Designing a nanobody against a thioredoxin-like protein

The target is a thioredoxin-like fold domain-containing protein, and the sequence used here may be one domain of it. The binding site consists of helical surface and an adjoining loop.

Target sequence: MKKIEVLGTGCKKCTVTAEQITTIAKELGTDVEVTKVTDPQIIMQYQVMSTPAVAVNGKLAHSGGIPDRKKIEAILKA

Starting nanobody (VHH): QVQLVESGGGLVQVGGSLRLSCVVSGSVSSLYYIGWYRQAPGKRREMVADIDSGDNPEYAGSVKGRFTISRDNAKKTSYLQMNNVKPEDTGVYYCRLLQFGDYWGQGTQVTVSS

Modelled complex:
């Protein structure tokens, strides 16, 4: 099971990102736990310059906005 | 590529009604989040109404009870019904889609006249 963290301050972009990752994981049959992380201290530890960002098992995989479908698929297959 | 095209803007009298449309084209199967924003001269762009993936609308206080957002996923279209319009409703109206990205339309002008 992959632990997916969507990093951001709880904005609508972050909510959409979490929903879309959950949807694509279901389509691909990937077992995931998706959590939205809004704590600024935790977000800063990933050294993220812009949100939403996505971490997989504690390691940053994407930053700089809502990932496109191909990026989500790549994140899930890694 | 995702593109958003607004239409239906124009001149409307105080107390009148106008319906704006936003047609989304490109590789999308349904609308996740779609919103309407507006910008008056000298002001920052503000949210007017949006509708989330669960079909839950939300409205700015200044338009609540007068404006209604809806969407038709089969037509990939969102509507903003503007009733009982006021002079402060004048501005450029933009639609916004959050779905595998953050997309904006070009805007449509609404002018409320007496």

On the target, K12, K13, V16, E19, Q20, T23, I24, R69 and I72 lie in helices, and I66, P67 and D68 in the loop. Numbering is sequential along each chain and follows no antibody scheme. All structures and outcomes here are computed, and none has been checked by experiment. Every substitution is in the nanobody, and each variant is built on the running best and compared with it.

The first variant is G101->N, in the nanobody's CDR3 loop, where glycine only grazes the target's I66. The substitution is predicted to impair binding. Asparagine makes the same marginal contact, although the nanobody's Y33 now reaches the target's V16. The loop may need glycine's small size or backbone freedom.

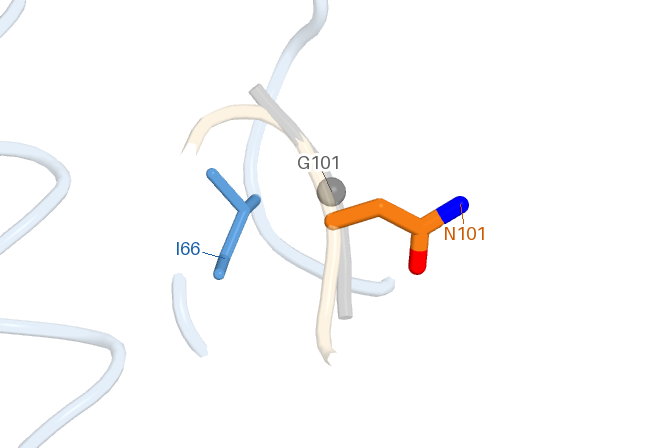
G101->N near the target's I66, with the old side chain in gray, the new one in orange and target residues in blue. Dashes in these pictures mark polar contacts in a single prediction; the discussion ignores those that don't recur across predictions.

F100->N changes the neighboring CDR3 residue. The phenylalanine lies against the target's Q20, I24, D68, R69 and I72, and its backbone forms a hydrogen bond with Q20. Predicted affinity falls sharply, and the nanobody can no longer be placed reliably. A small polar amide probably cannot replace a ring that covers nonpolar surface.

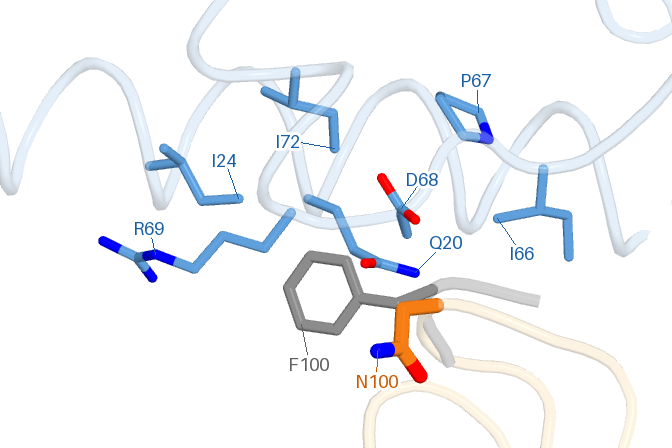
F100->N among the target's Q20, I24, D68, R69 and I72.

In Y33->N + L98->A, the CDR1 tyrosine being replaced rests against the target's K12, while the CDR3 leucine touches K12, K13, V16 and I66. The pair is computed to be strongly unfavorable, leaving no dependable model of the complex. Both side chains shrink, which plausibly strips cover from around K12, but their effects cannot be separated.

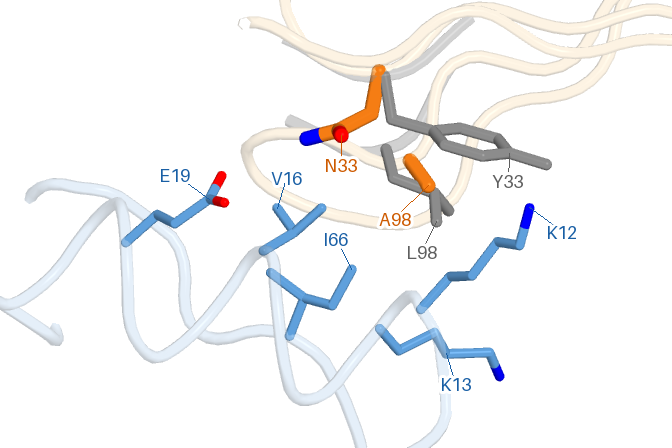
Y33->N + L98->A laid onto the earlier design's pose, with the target's K12, K13, V16 and I66.

Y32->D + L98->I alters the same leucine along with a CDR1 tyrosine that contacts the target's Q20. The modelled interface deteriorates. Aspartate hardly reaches Q20, and isoleucine keeps K12, K13 and V16 but loses I66, while the nanobody's Y33 picks up V16. Thinner packing at either substituted position could be responsible.

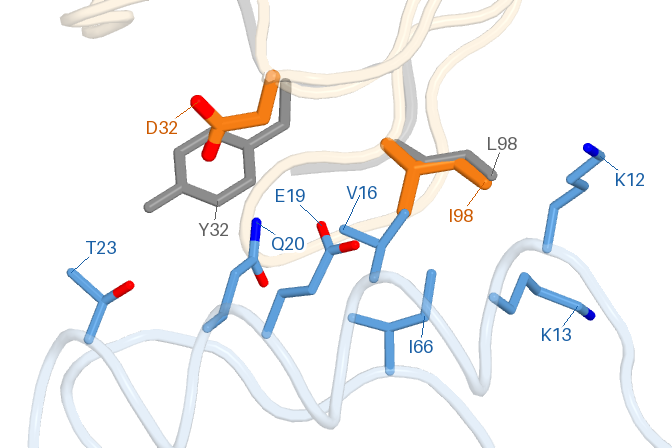
Y32->D + L98->I with the target's K12, K13, V16, Q20 and I66.

S30->K + G54->K places lysines in CDR1 and CDR2, where neither original residue makes steady contact with the target. This variant is predicted to strengthen binding and becomes the running best, so both lysines are carried forward. K30 just brushes the target's T23, and K54 finds no lasting partner. These contacts do not explain the gain or show which lysine matters.

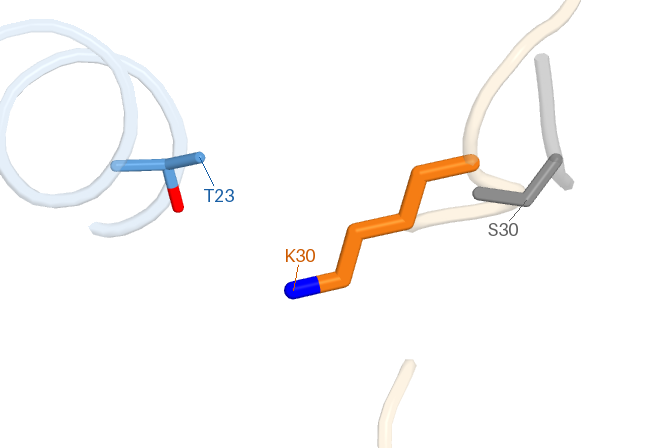
S30->K near the target's T23.

Y33->F + R96->L removes the hydroxyl from the tyrosine beside the target's K12 and replaces a CDR3 arginine that sits near the like charge of the target's K13. Predicted affinity falls. F33 touches K12 and V16, and L96 has no steady contact. The nanobody's Y32 also loses contacts with the target's V16 and E19 that it makes in the running best. Any relief of repulsion seems to be outweighed, though either substitution could be the cause.

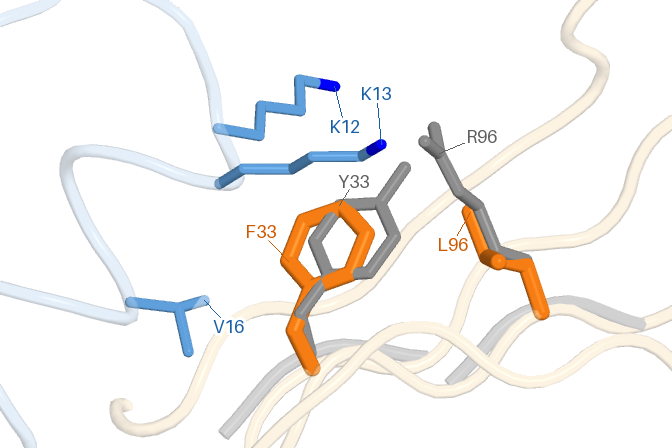
Y33->F + R96->L with the target's K12, K13 and V16.

F100->W tries a larger ring where phenylalanine meets the target's Q20, I24, D68, R69 and I72. The change is computed to be unfavorable. Tryptophan keeps the backbone hydrogen bond and the contacts with Q20, D68 and R69, but loses both isoleucines. Its indole may be too broad to settle against them.

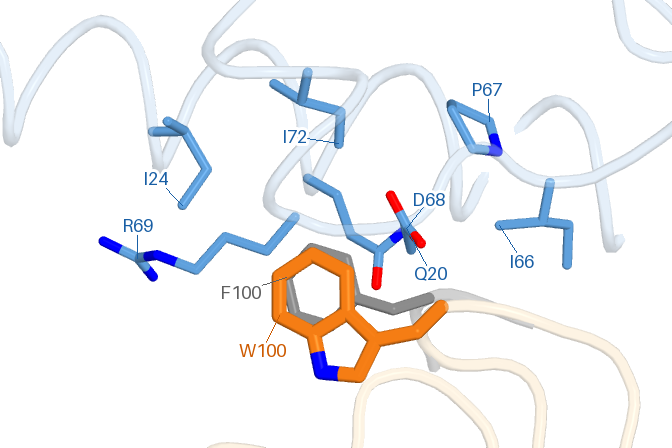
F100->W with the target's Q20, I24, D68, R69 and I72.

L98->Y puts an aromatic residue in place of the leucine touching the target's K12, K13, V16 and I66. The modelled interface improves, and Y98 joins the running best. Tyrosine keeps the same partners, and the nanobody's D50, already salt-bridged to K12, now also nestles against it. A flat ring probably covers the lysines' hydrocarbon stems and the nearby nonpolar residues more fully.

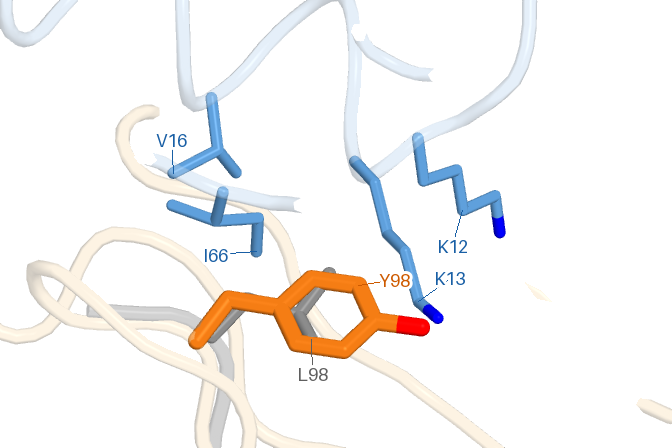
L98->Y against the target's K12, K13, V16 and I66.

Y33->F + F100->L changes the tyrosine on the target's K12 together with the ring that reaches its I24 and I72. The combination is predicted to weaken binding greatly. F33 again touches K12 and V16, and the nanobody's Y32 again loses V16. L100 retains Q20, D68 and R69 but lacks both isoleucine contacts and the backbone hydrogen bond. Leucine may be too short, although the missing hydroxyl at position 33 could contribute.

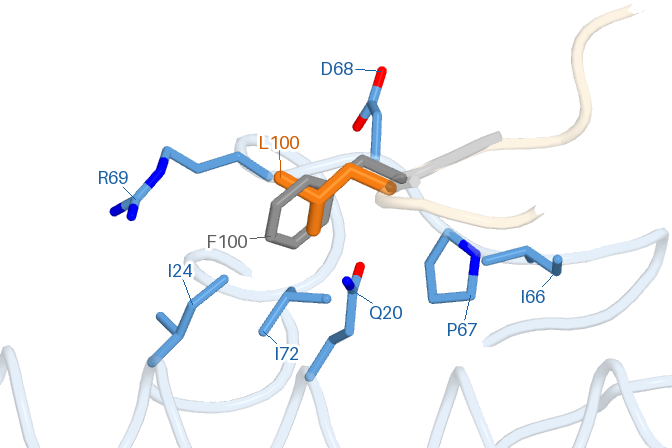
F100->L with the target's Q20, I24, D68, R69 and I72.

D102->Y replaces the CDR3 aspartate that forms a salt bridge with the target's K13. Predicted affinity drops steeply, and no trustworthy binding arrangement emerges. Tyrosine cannot supply the negative charge, whose loss may also leave the repulsion between K13 and the nanobody's R96 unbalanced.

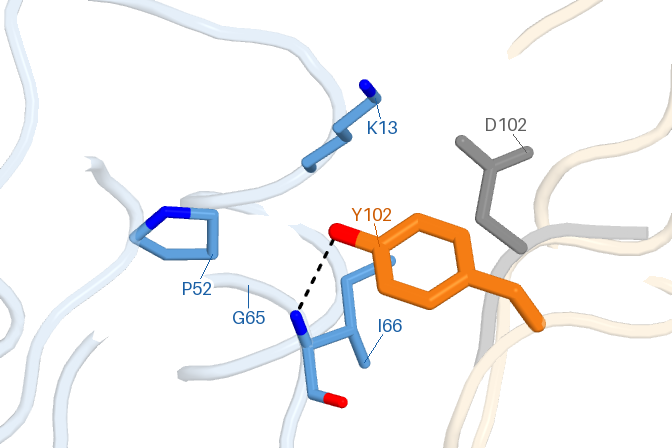
D102->Y near the target's K13 and I66.

G101->D introduces an acid at the glycine, which in the running best lightly touches the target's I66 and P67. This is computed to be highly unfavorable, with the nanobody's placement left uncertain. As with asparagine, a side chain may crowd or strain the loop, and a charge beside nonpolar residues could add to the cost.

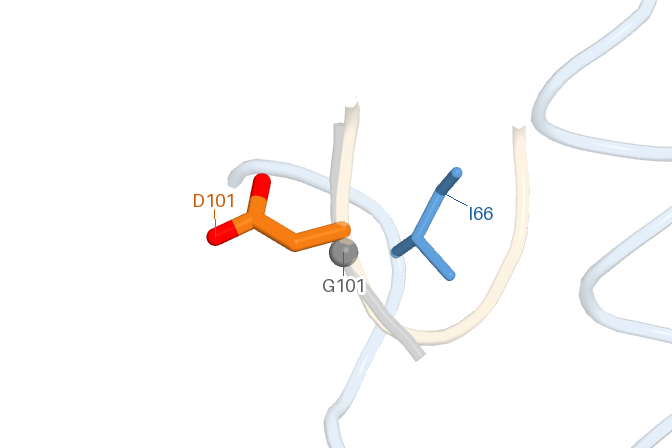
G101->D beside the target's I66.

Q99->Y changes a CDR3 glutamine that only skims the target's Q20. It is predicted to improve binding, and the running best now includes Y99. The tyrosine lightly touches Q20 and R69. Such faint contacts explain little, though the ring might shield the edge of the interface or steady the loop between Y98 and F100.

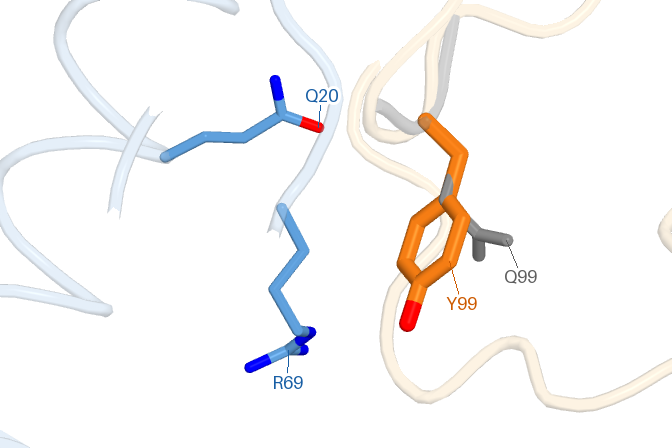
Q99->Y with the target's Q20 and R69.

E58->W + D102->Y exchanges two acids for aromatics: E58 in CDR2 pairs with the target's K12, and D102 with its K13. The modelled interface deteriorates severely, to the point that no reliable complex is obtained. Losing the salt bridges is the likely reason. Because D102->Y has this effect alone, the variant reveals little about E58.

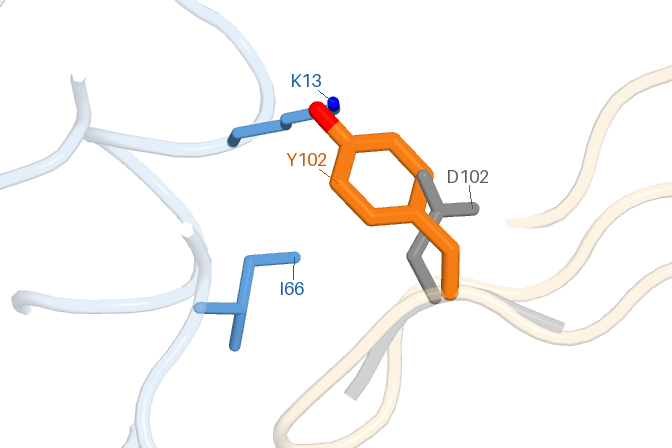
D102->Y laid onto the earlier design's pose, with the target's K13 and I66.

Y32->K + S53->R brings positive charges toward the target's E19. In the running best, Y32 lies across V16, E19 and Q20, and S53 in CDR2 forms a hydrogen bond with E19. Predicted affinity falls a long way. R53 does form a salt bridge with E19, and the nanobody's Y33 gains a hydrogen bond to E19 and contact with V16. However, K32 has no steady partner, and the nanobody's D50 sits less snugly against the target's K12. The new polar contacts apparently cannot make up for the lost packing, though neither substitution is tested alone.

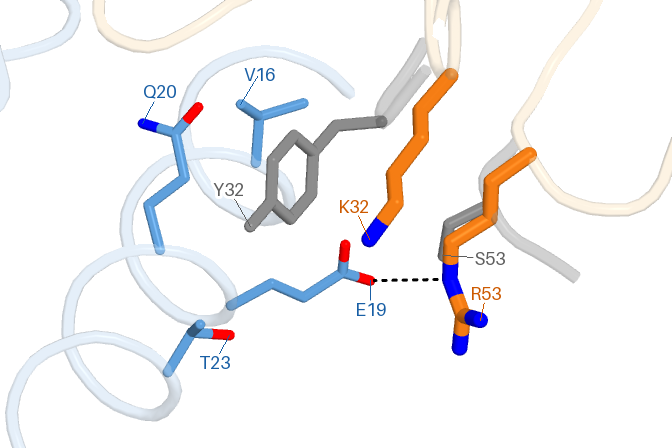
Y32->K + S53->R with the target's V16, E19 and Q20.

S29->R lengthens a CDR1 residue that has no consistent contact with the target. Predicted binding is essentially unchanged, and the running best keeps its serine. Arginine finds no stable partner either, presumably remaining in solvent.

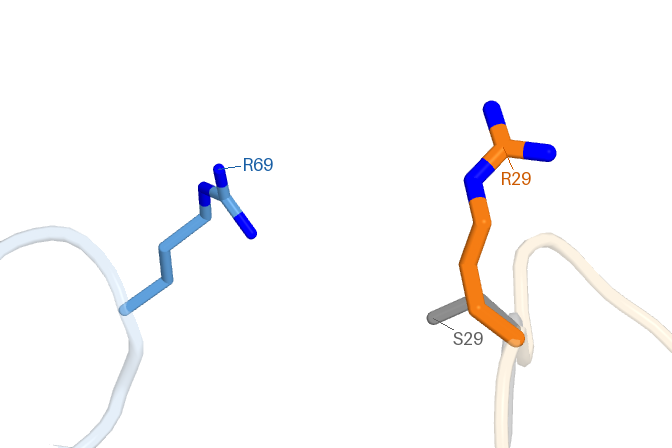
S29->R with the target's R69.

Y98->D + F100->I replaces the ring covering the target's K12, K13, V16 and I66 and the ring reaching its I24 and I72. The pair is predicted to impair binding severely, and the model gives no convincing placement. Aspartate might seem suited to the lysines, but it offers little nonpolar surface, and isoleucine lacks phenylalanine's reach. Either loss could account for the result.

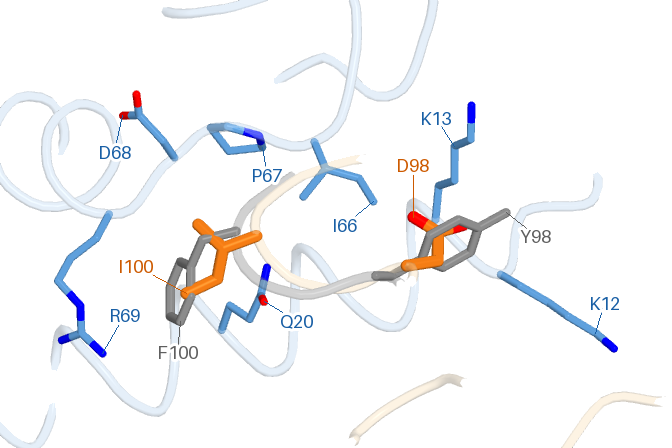
Y98->D + F100->I laid onto the earlier design's pose, with the target's K12, K13, Q20, I66 and R69.

F100->T puts a short, branched side chain where the ring spans the target's Q20, I24, D68, R69 and I72. The modelled interface deteriorates greatly. Threonine still touches Q20, D68 and R69, but the isoleucine contacts and the backbone hydrogen bond disappear. The nanobody's Y99 leans more closely on Q20, apparently without compensating.

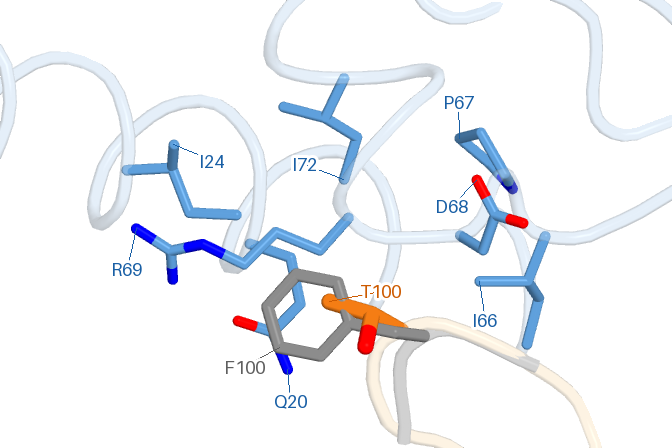
F100->T among the target's Q20, I24, D68, R69 and I72.

G101->R tries a long, positive side chain at the glycine bordering the target's I66 and P67. The substitution is predicted to weaken binding. Arginine retains only a glancing contact with I66. Since neutral, negative and positive replacements all fare worse, the preference probably concerns size or backbone shape.

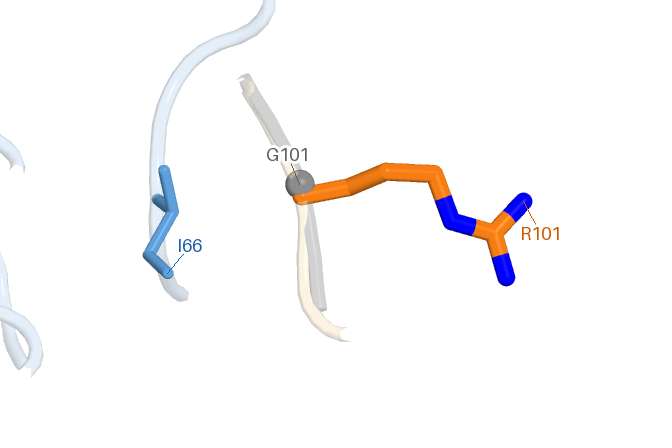
G101->R beside the target's I66.

F100->S trades the ring that contacts the target's Q20, I24, D68, R69 and I72 for a small hydroxyl-bearing group. This is computed to be very unfavorable. Serine forms a hydrogen bond with Q20 and touches D68 and R69, but misses both isoleucines. The nanobody's Y99 gains closer contact with Q20 while its Y32 loses it. As with tryptophan, a hydrogen bond appears insufficient without the nonpolar fit.

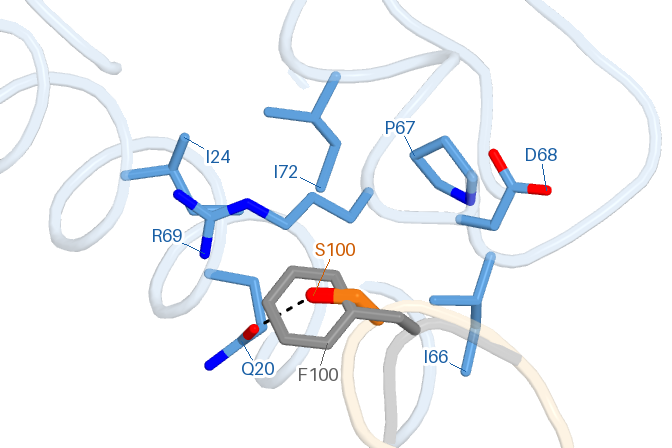
F100->S with the target's Q20, I24, D68, R69 and I72.

The best design overall carries S30->K + G54->K + L98->Y + Q99->Y. It is predicted to bind far better than the starting nanobody, and its interface is modelled with confidence.

Final nanobody: QVQLVESGGGLVQVGGSLRLSCVVSGSVSKLYYIGWYRQAPGKRREMVADIDSKDNPEYAGSVKGRFTISRDNAKKTSYLQMNNVKPEDTGVYYCRLYYFGDYWGQGTQVTVSS

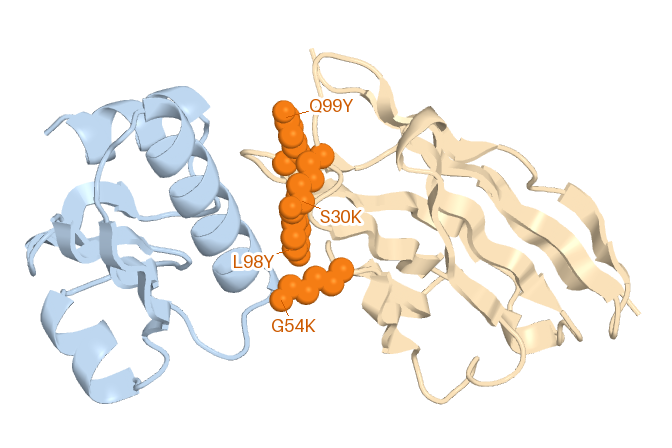
The whole final complex, with the target in pale blue, the nanobody in pale orange and side chains that differ from the start as orange spheres.

Against this target, the predictions favor aromatic packing flanked by acids. Nanobody position 100 needs phenylalanine, which reaches the target's I24 and I72 while its backbone bonds to Q20. Position 98 prefers tyrosine over the target's K12, K13, V16 and I66, and D102 should stay paired with K13. The favored design also keeps D50 and E58 paired with K12, Y33 against K12, Y32 across V16, E19 and Q20, and S53 bonded to E19, although none of these nanobody residues is tested alone. At the rim, tyrosine at 99 and the lysines at 30 and 54, taken together, help for reasons the contacts leave unclear. The predictions argue against any side chain at 101, a smaller or bulkier residue at 100, loss of the charge at 102, and giving up aromatic packing in exchange for new charges.